# Matching a minibinder to a nonpolar and basic site on a phage integrase domain

A site that sets nonpolar helical surface beside a cluster of positive charges poses two chemical problems. A binder has to cover the nonpolar side chains closely, and it has to approach lysine and arginine without stripping them of water and leaving them unpaired. The target here was a phage integrase N-terminal SAM-like domain-containing protein from Streptococcus, possibly a single domain of it, and the binder was an 87-residue helical minibinder. All structures and binding effects were predicted by computation, and none was measured.

Target sequence: MGSIKSIPSLLKRVGGSLTIICNYFRKECIMPRKRNSLKHDLFIAASKNITNNRTRTSYKRAITRFTKWAKEHNIKKKSDITEEVIQLYQLDLNDDPKQYSVATIHTYLAPICKAVDINMNID

Starting binder: SDAEIKRLFARLVAKVNEPDPDEDPVASLALQLVDAISPQTGASERVRQRGRRDIQRAADNAAPVDVIMGYFRDFFFAALDEFAARQ

Predicted complex (target, then binder):
Amino acid sequence: MGSIKSIPSLLKRVGGSLTIICNYFRKECIMPRKRNSLKHDLFIAASKNITNNRTRTSYKRAITRFTKWAKEHNIKKKSDITEEVIQLYQLDLNDDPKQYSVATIHTYLAPICKAVDINMNID
Amino acid sequence: SDAEIKRLFARLVAKVNEPDPDEDPVASLALQLVDAISPQTGASERVRQRGRRDIQRAADNAAPVDVIMGYFRDFFFAALDEFAARQ
Repeated sequence: MGSIKSIPSLLKRVGGSLTIICNYFRKECIMPRKRNSLKHDLFIAASKNITNNRTRTSYKRAITRFTKWAKEHNIKKKSDITEEVIQLYQLDLNDDPKQYSVATIHTYLAPICKAVDINMNID
Repeated sequence: SDAEIKRLFARLVAKVNEPDPDEDPVASLALQLVDAISPQTGASERVRQRGRRDIQRAADNAAPVDVIMGYFRDFFFAALDEFAARQ
């Protein structure tokens, strides 16, 4: 009772939603495999040698904030992130209503700089 | 319900097919689907929690949306296997 041939008849008994999902995954094996977001590309680059889960979570948080800003500014690829882009982003961090401390601003900027191999003086 | 699962899955597929898909809303929808599908299939708590844990961990690590969809797929067929075993 686990063969792919028996699943369609079983699905007729449980409702249309499960049939839809099953058919999707049968066809999905032919979809393109490479769908990396900017967030994913930056996170992989920044976290390459990082195994500490707290640090990885901090990196994801920082990169998530940046990529929301980047989307609003039509920055789509890692190669589009220049020193000028990072300087513009730093202005956005400085203007945030939460009035981040210098240490917090560093926490948001450092993973981005690491991911794109750009050295910036952050204070 | 069957209608809610249909709506959630349609939204999940739409998010996955965006030109620049974001893993966070994809994971959120996948988690909702795990919880909606579990009672419909009678999936065990172990299968439900494994699916939820795998999806959440993938999202926490900014995994590509295809990875999250793979964990949802693993849950879905595990739930169907448990349903089939009870028939």

In the starting model, binder helices 1 and 4 lay against a largely nonpolar target surface that included Leu18, Ile21, Tyr24 and Phe25. Acidic residues around the start of binder helix 2 faced target Lys39 and Lys60, while the loop after helix 3 met target His40 and Phe43. A script chose the edits, and each variant was built on the running best and compared with it.

## Helix 3 and the adjoining loop

The first variant carried Arg46→Ser in binder helix 3, where the arginine had made no steady contact with the target. Predicted affinity was higher, and the variant became the running best. The serine made no steady contact either. Elsewhere, binder Asp20 gained a salt bridge to target Lys71, and binder Asn61 gained a backbone hydrogen bond to target His40 and contact with Phe43. Removing a positive charge may have suited this basic target, but any effect appeared indirect.

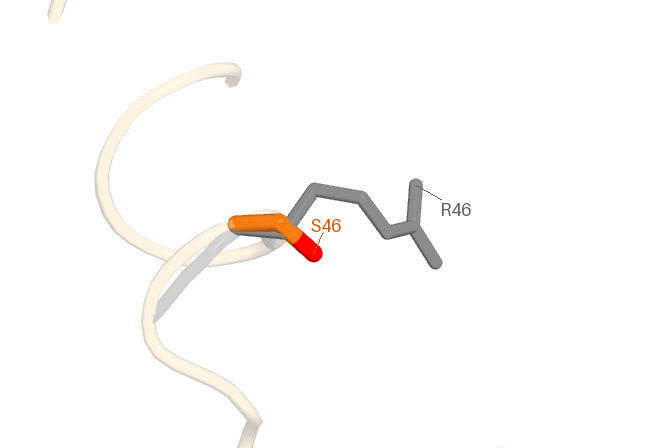
Arg46→Ser, with the old binder laid onto the new pose, the old side chain gray and the new one orange; target residues, blue in close-ups, are too distant to be drawn here. These views use one predicted model apiece and draw its polar contacts as dashes; the description keeps to bonds found in a majority of the models.

The next variant combined Ile5→Leu, Asn61→Asp and Ala62→Val. Binder Ile5, in helix 1, had touched target Ser17 and Leu18. Binder Asn61 had met target His40 and Phe43 and hydrogen-bonded to Arg56, and Ala62, in the loop, had rested against target Lys39, Phe43 and Lys60. The variant was predicted to bind more tightly, and all three edits were carried forward.

Leu5 retained only target Ser17, and Asp61 traded its earlier contacts for a salt bridge to target Arg56. Val62 kept the alanine's partners and added packing and a backbone hydrogen bond with target His40. Nearby, binder Glu23 left the lysines for target Ser37, and binder Asp24 paired with target Lys39. Charge pairing and fuller packing were both plausible benefits, but this comparison could not separate them.

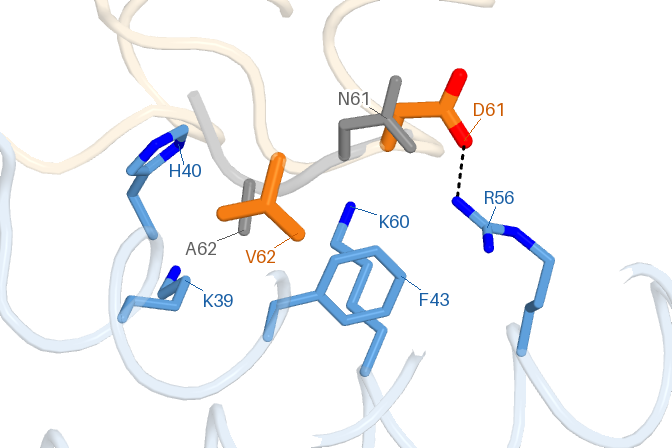
Ala62→Val and Asn61→Asp with target Lys39, His40, Phe43, Arg56 and Lys60.

## The end of helix 4 and the start of helix 2

Phe83→Leu replaced an aromatic residue in binder helix 4 that had lain against target Leu10 and Val14. Predicted affinity was about the same, so the edit was not kept. The leucine reached only Leu10, and binder Ala84 lost its contact with that residue. This edge of the nonpolar surface apparently tolerated less coverage.

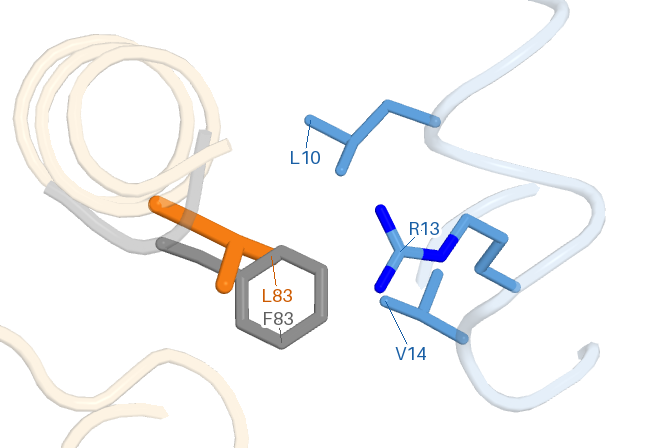
Phe83→Leu with target Leu10, Arg13 and Val14.

Asp24→Tyr altered the helix 2 residue that had formed salt bridges with target Lys39 and Lys60. The variant was predicted to bind far more weakly and was discarded. The new tyrosine packed against Lys60 but offered it no countercharge. Binder Asp22 also lost its bridge to Lys39, and binder Ala59 its backbone hydrogen bond to Lys60. Although binder Glu23 picked up Lys39, the loss of a carboxylate between the lysines probably outweighed that gain.

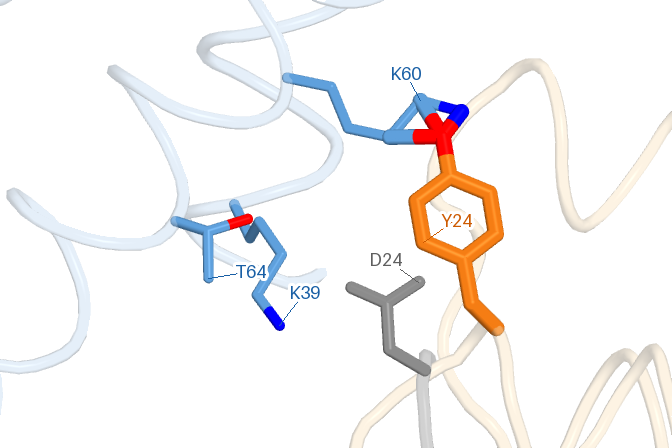
Asp24→Tyr with target Lys39, Lys60 and Thr64.

Val16→Thr, Asp24→Asn and Asp81→Asn were then made together. Binder Val16, in helix 1, had only grazed target Tyr24 and Lys34, Asp24 had bridged the lysines, and Asp81, in helix 4, had no steady partner. Predicted affinity was much lower, and none of the edits was retained. Thr16 and Asn81 made no steady contact, while Asn24 merely brushed target Lys60. Asparagine is close to aspartate in shape but neutral, so the result agreed with a need for charge at position 24, although the other edits may have contributed.

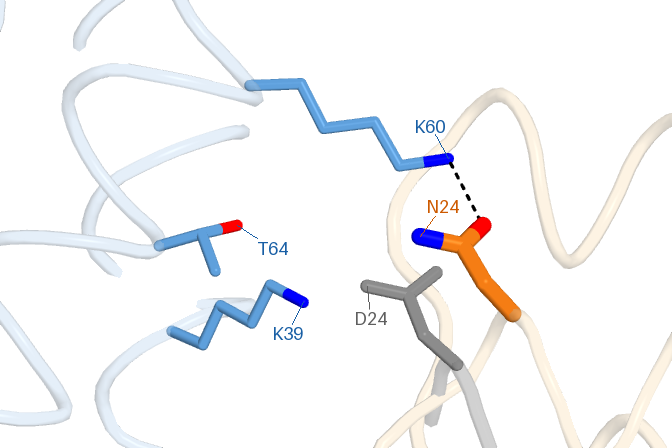
Asp24→Asn with target Lys39, Lys60 and Thr64.

Ala84→Leu enlarged a side chain near the end of binder helix 4 that had touched target Leu10. It left predicted affinity essentially unchanged and was not adopted. The leucine met the same residue and found no new partner, suggesting that extra bulk had little to bury here.

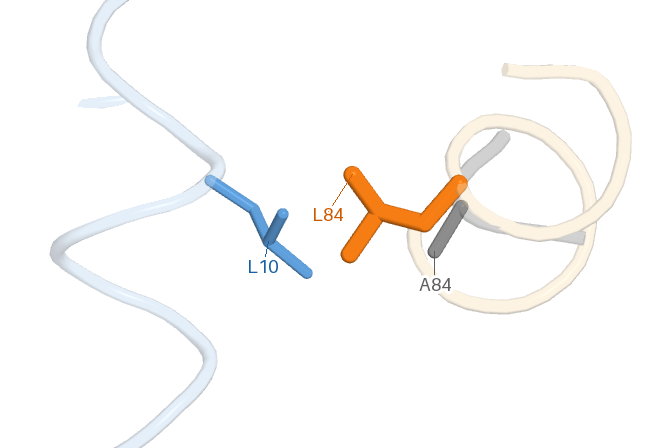
Ala84→Leu with target Leu10.

## The loop at target His40 and the flanking helices

Another variant combined Ala59→Glu, Pro64→Gln and Asp81→Gln. Binder Ala59, in helix 3, had made a backbone hydrogen bond to target Lys60, the loop residue Pro64 had rested on target His40, and Asp81 had no steady contact. Predicted affinity was far lower, and the running best stood. The complex could not be modelled reliably, so neither new contacts nor the responsible edit could be identified.

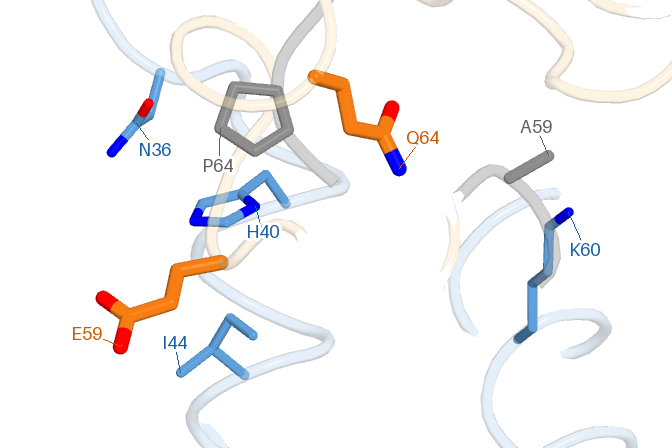
Ala59→Glu and Pro64→Gln, laid onto the earlier design's pose, with target Asn36, His40, Ile44 and Lys60.

Pro64→Leu changed only the binder proline that lay against target His40. This variant was also predicted to bind much more weakly and was dropped. Again no dependable binding arrangement emerged, so losing the proline could by itself have accounted for the preceding result. Its ring restricts the backbone and may have held the loop in a shape that neither leucine nor glutamine maintained.

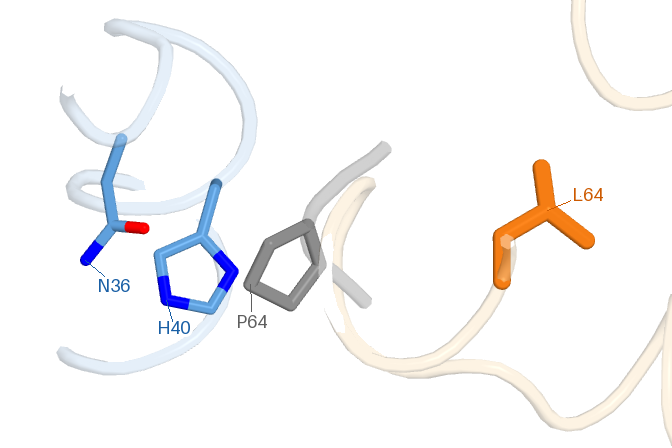
Pro64→Leu, laid onto the earlier design's pose, with target Asn36 and His40.

Ala79→Val affected a position in binder helix 4 with no steady target contact. Predicted affinity stayed at about the same level, and alanine was retained. The valine also remained clear of the target, which probably explained the indifference, although binder Ala84 lost contact with target Leu10.

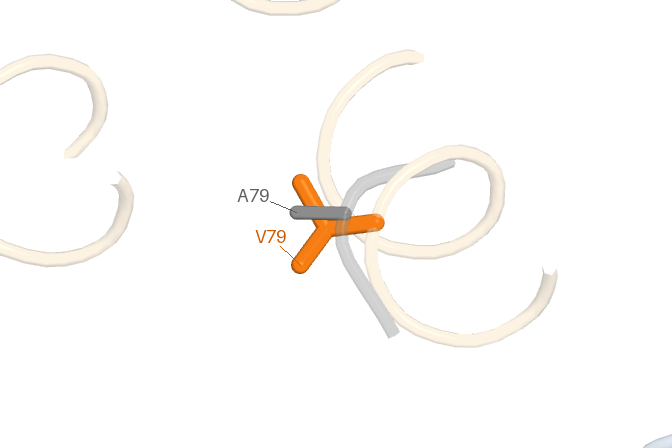
Ala79→Val, with no target residue near enough to be drawn.

In binder helix 1, Lys6→Tyr replaced a side chain that had run along target Gly16, Ser17 and Ile20. The variant was predicted to bind about as tightly as the running best and was not carried forward. The tyrosine kept Ile20 and made a backbone hydrogen bond with Ser17, while binder Leu5 gained target Leu18. The ring may simply have substituted for the nonpolar stem of lysine.

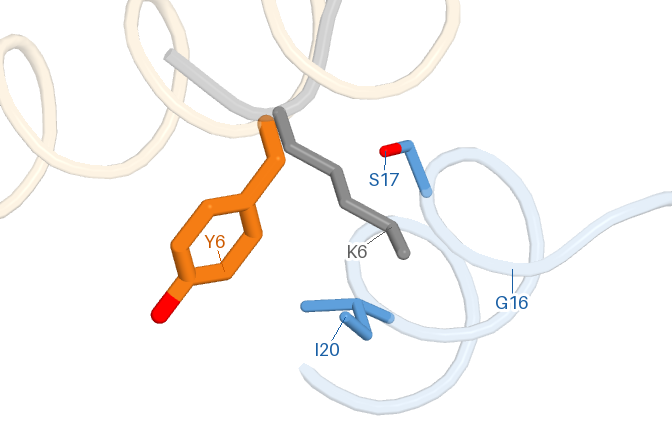
Lys6→Tyr with target Gly16, Ser17 and Ile20.

## Packing at target Phe43 and Ile21

Val62→Ala reversed one earlier edit, at a binder position that had contacted target Lys39, His40, Phe43 and Lys60. Predicted affinity was lower, so valine stayed. The alanine lost both the packing and the backbone hydrogen bond with His40, and binder Asp24 lost its bridge to Lys39. This reversal isolated a contribution from valine, which probably filled the space better.

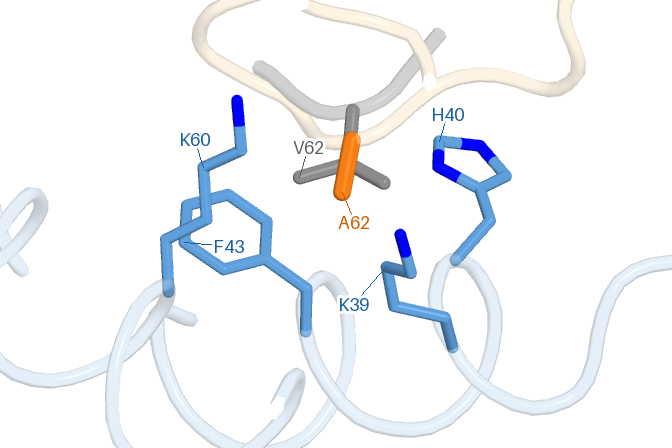
Val62→Ala with target Lys39, His40, Phe43 and Lys60.

Ala59→Gly, Asp66→Gln and Phe76→Gly came together in the next variant. Binder Ala59 had hydrogen-bonded through its backbone to target Lys60. In helix 4, Asp66 had lightly touched target Arg33 and Lys34, and Phe76 had covered target Leu18, Ile21 and Cys22. A large drop in predicted affinity followed, and the edits were rejected. No trustworthy model of the complex was obtained. Removing the aromatic ring could have left a cavity, and glycines tend to destabilize helices, but no single edit could be blamed.

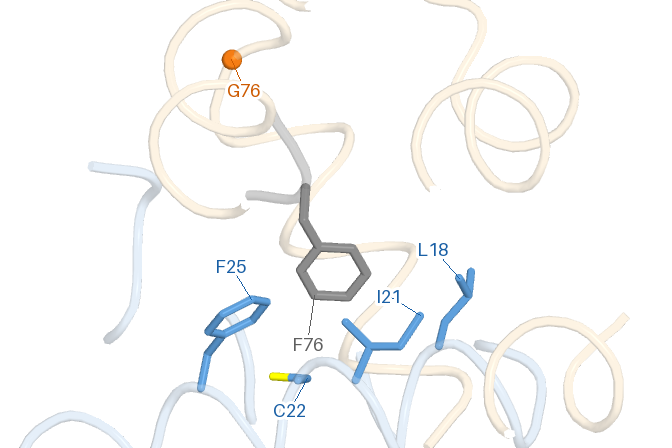
Phe76→Gly, laid onto the earlier design's pose, with target Leu18, Ile21, Cys22 and Phe25.

Val62→Tyr placed an aromatic ring where the binder valine had sat among target Lys39, His40, Phe43 and Lys60. The variant was predicted to bind far more weakly and was set aside. Tyrosine kept those partners and added hydrogen bonds to target Thr64 and the Lys60 backbone. However, binder Asp24 and Ala59 lost their bonds to Lys60, and binder Pro64 left His40. The large side chain seemed to gain contacts by displacing its neighbors.

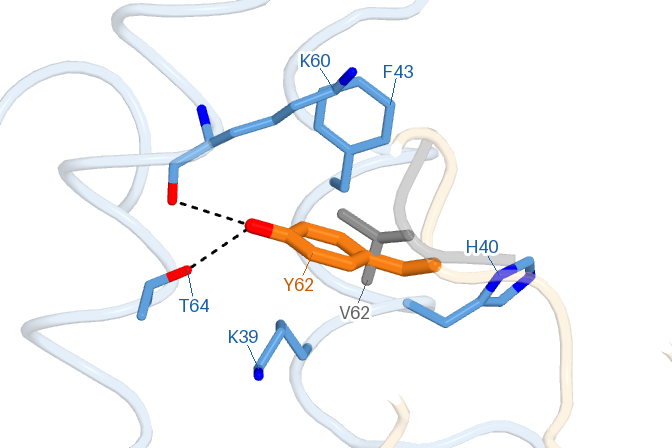
Val62→Tyr with target Lys39, His40, Phe43, Lys60 and Thr64.

Val62→Leu lengthened the same side chain, in the same pocket, by one carbon. Predicted affinity was much lower, and valine again remained. Leucine reached target Ile63 but lost His40, and target Lys39 paired with binder Glu23 in place of Asp22 and Asp24. Taken with alanine and tyrosine, this suggested a pocket that suited the compact, branched shape of valine.

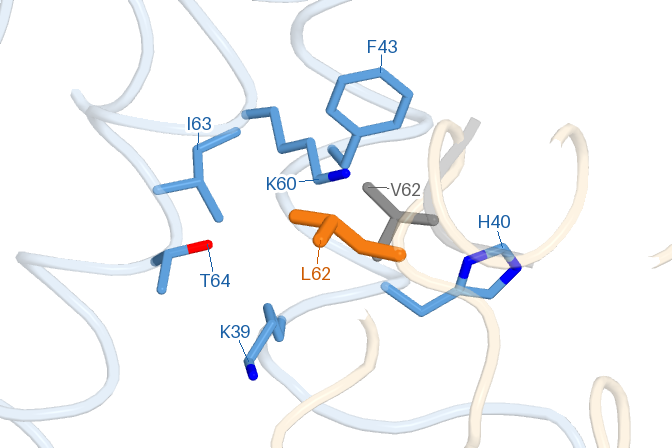
Val62→Leu with target Lys39, His40, Phe43, Lys60, Ile63 and Thr64.

## Along helices 2 and 4

Pro25→Asp changed a residue in binder helix 2 that had no steady target contact. The variant was predicted to bind more tightly and became the running best. The aspartate made no steady contact either, so contacts did not explain the gain. Extending the binder's acidic stretch may have strengthened long-range attraction to the target's lysines.

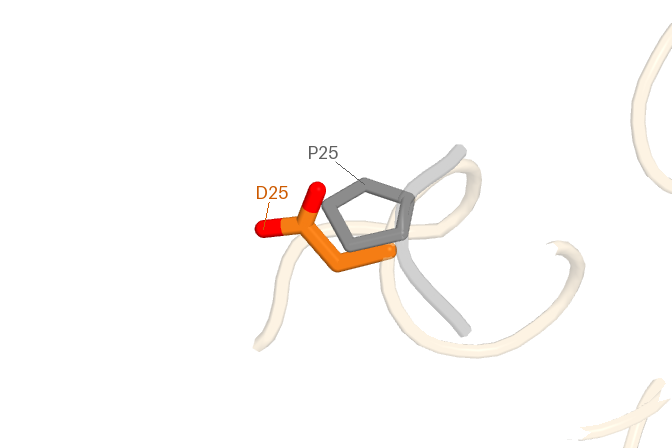
Pro25→Asp, with no target residue close enough to be drawn.

Leu80→Pro replaced a residue in binder helix 4 that had touched target Leu11. Predicted affinity showed no clear change, and the edit was not kept. The proline made no steady contact, binder Phe83 lost target Leu10 and Val14, and binder Asp2 lost a hydrogen bond to the target Gly16 backbone. Proline usually disrupts a helix, so the tolerance suggested that this end contributed little.

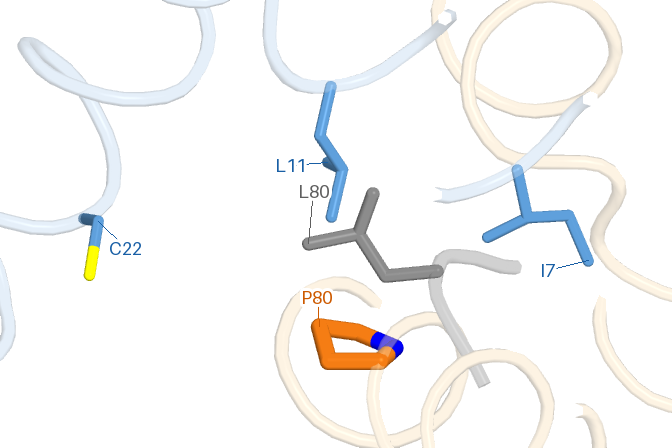
Leu80→Pro with target Ile7, Leu11 and Cys22.

## What this target wants from a binder

The best design overall carried Ile5→Leu, Pro25→Asp, Arg46→Ser, Asn61→Asp and Ala62→Val. Its predicted affinity was much higher than that of the starting binder, and its interface was modelled with confidence.

Final binder: SDAELKRLFARLVAKVNEPDPDEDDVASLALQLVDAISPQTGASESVRQRGRRDIQRAADDVAPVDVIMGYFRDFFFAALDEFAARQ

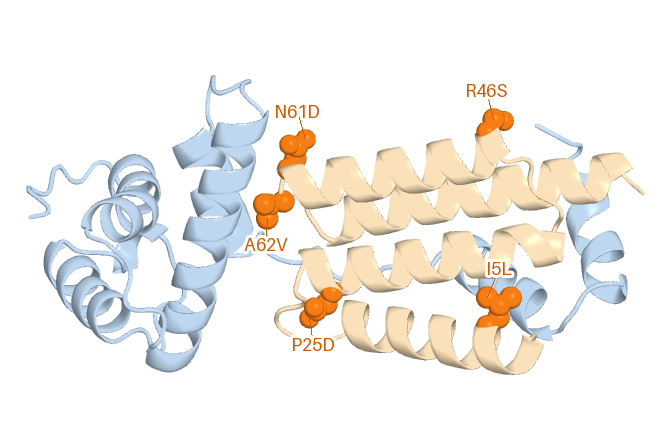
The whole final complex, with the target pale blue, the binder pale orange and the side chains that differ from the start as orange spheres.

The predictions favored an acidic face toward the target's basic cluster, most clearly a carboxylate at binder position 24 between target Lys39 and Lys60. Binder Asp20, Asp22 and Asp61 paired with target Lys71, Lys39 and Arg56, respectively, although none was tested alone. The gains at binder positions 25 and 46 were consistent with a preference for a more negative binder even away from direct contact.

Beside target His40 and Phe43, the predictions favored valine at binder position 62 and proline at 64. On the nonpolar surface, the models placed binder Phe9, Phe72, Phe76 and Phe77 over target Ile21, Tyr24, Phe25 and their neighbors, which argued for large hydrophobic side chains there, though their individual contributions were not isolated. Binder positions 6, 79, 80, 83 and 84 tolerated the edits tried. The predictions weighed against neutralizing position 24, replacing Pro64, making position 62 smaller or larger than valine, and combining glycines at 59 and 76 with glutamine at 66.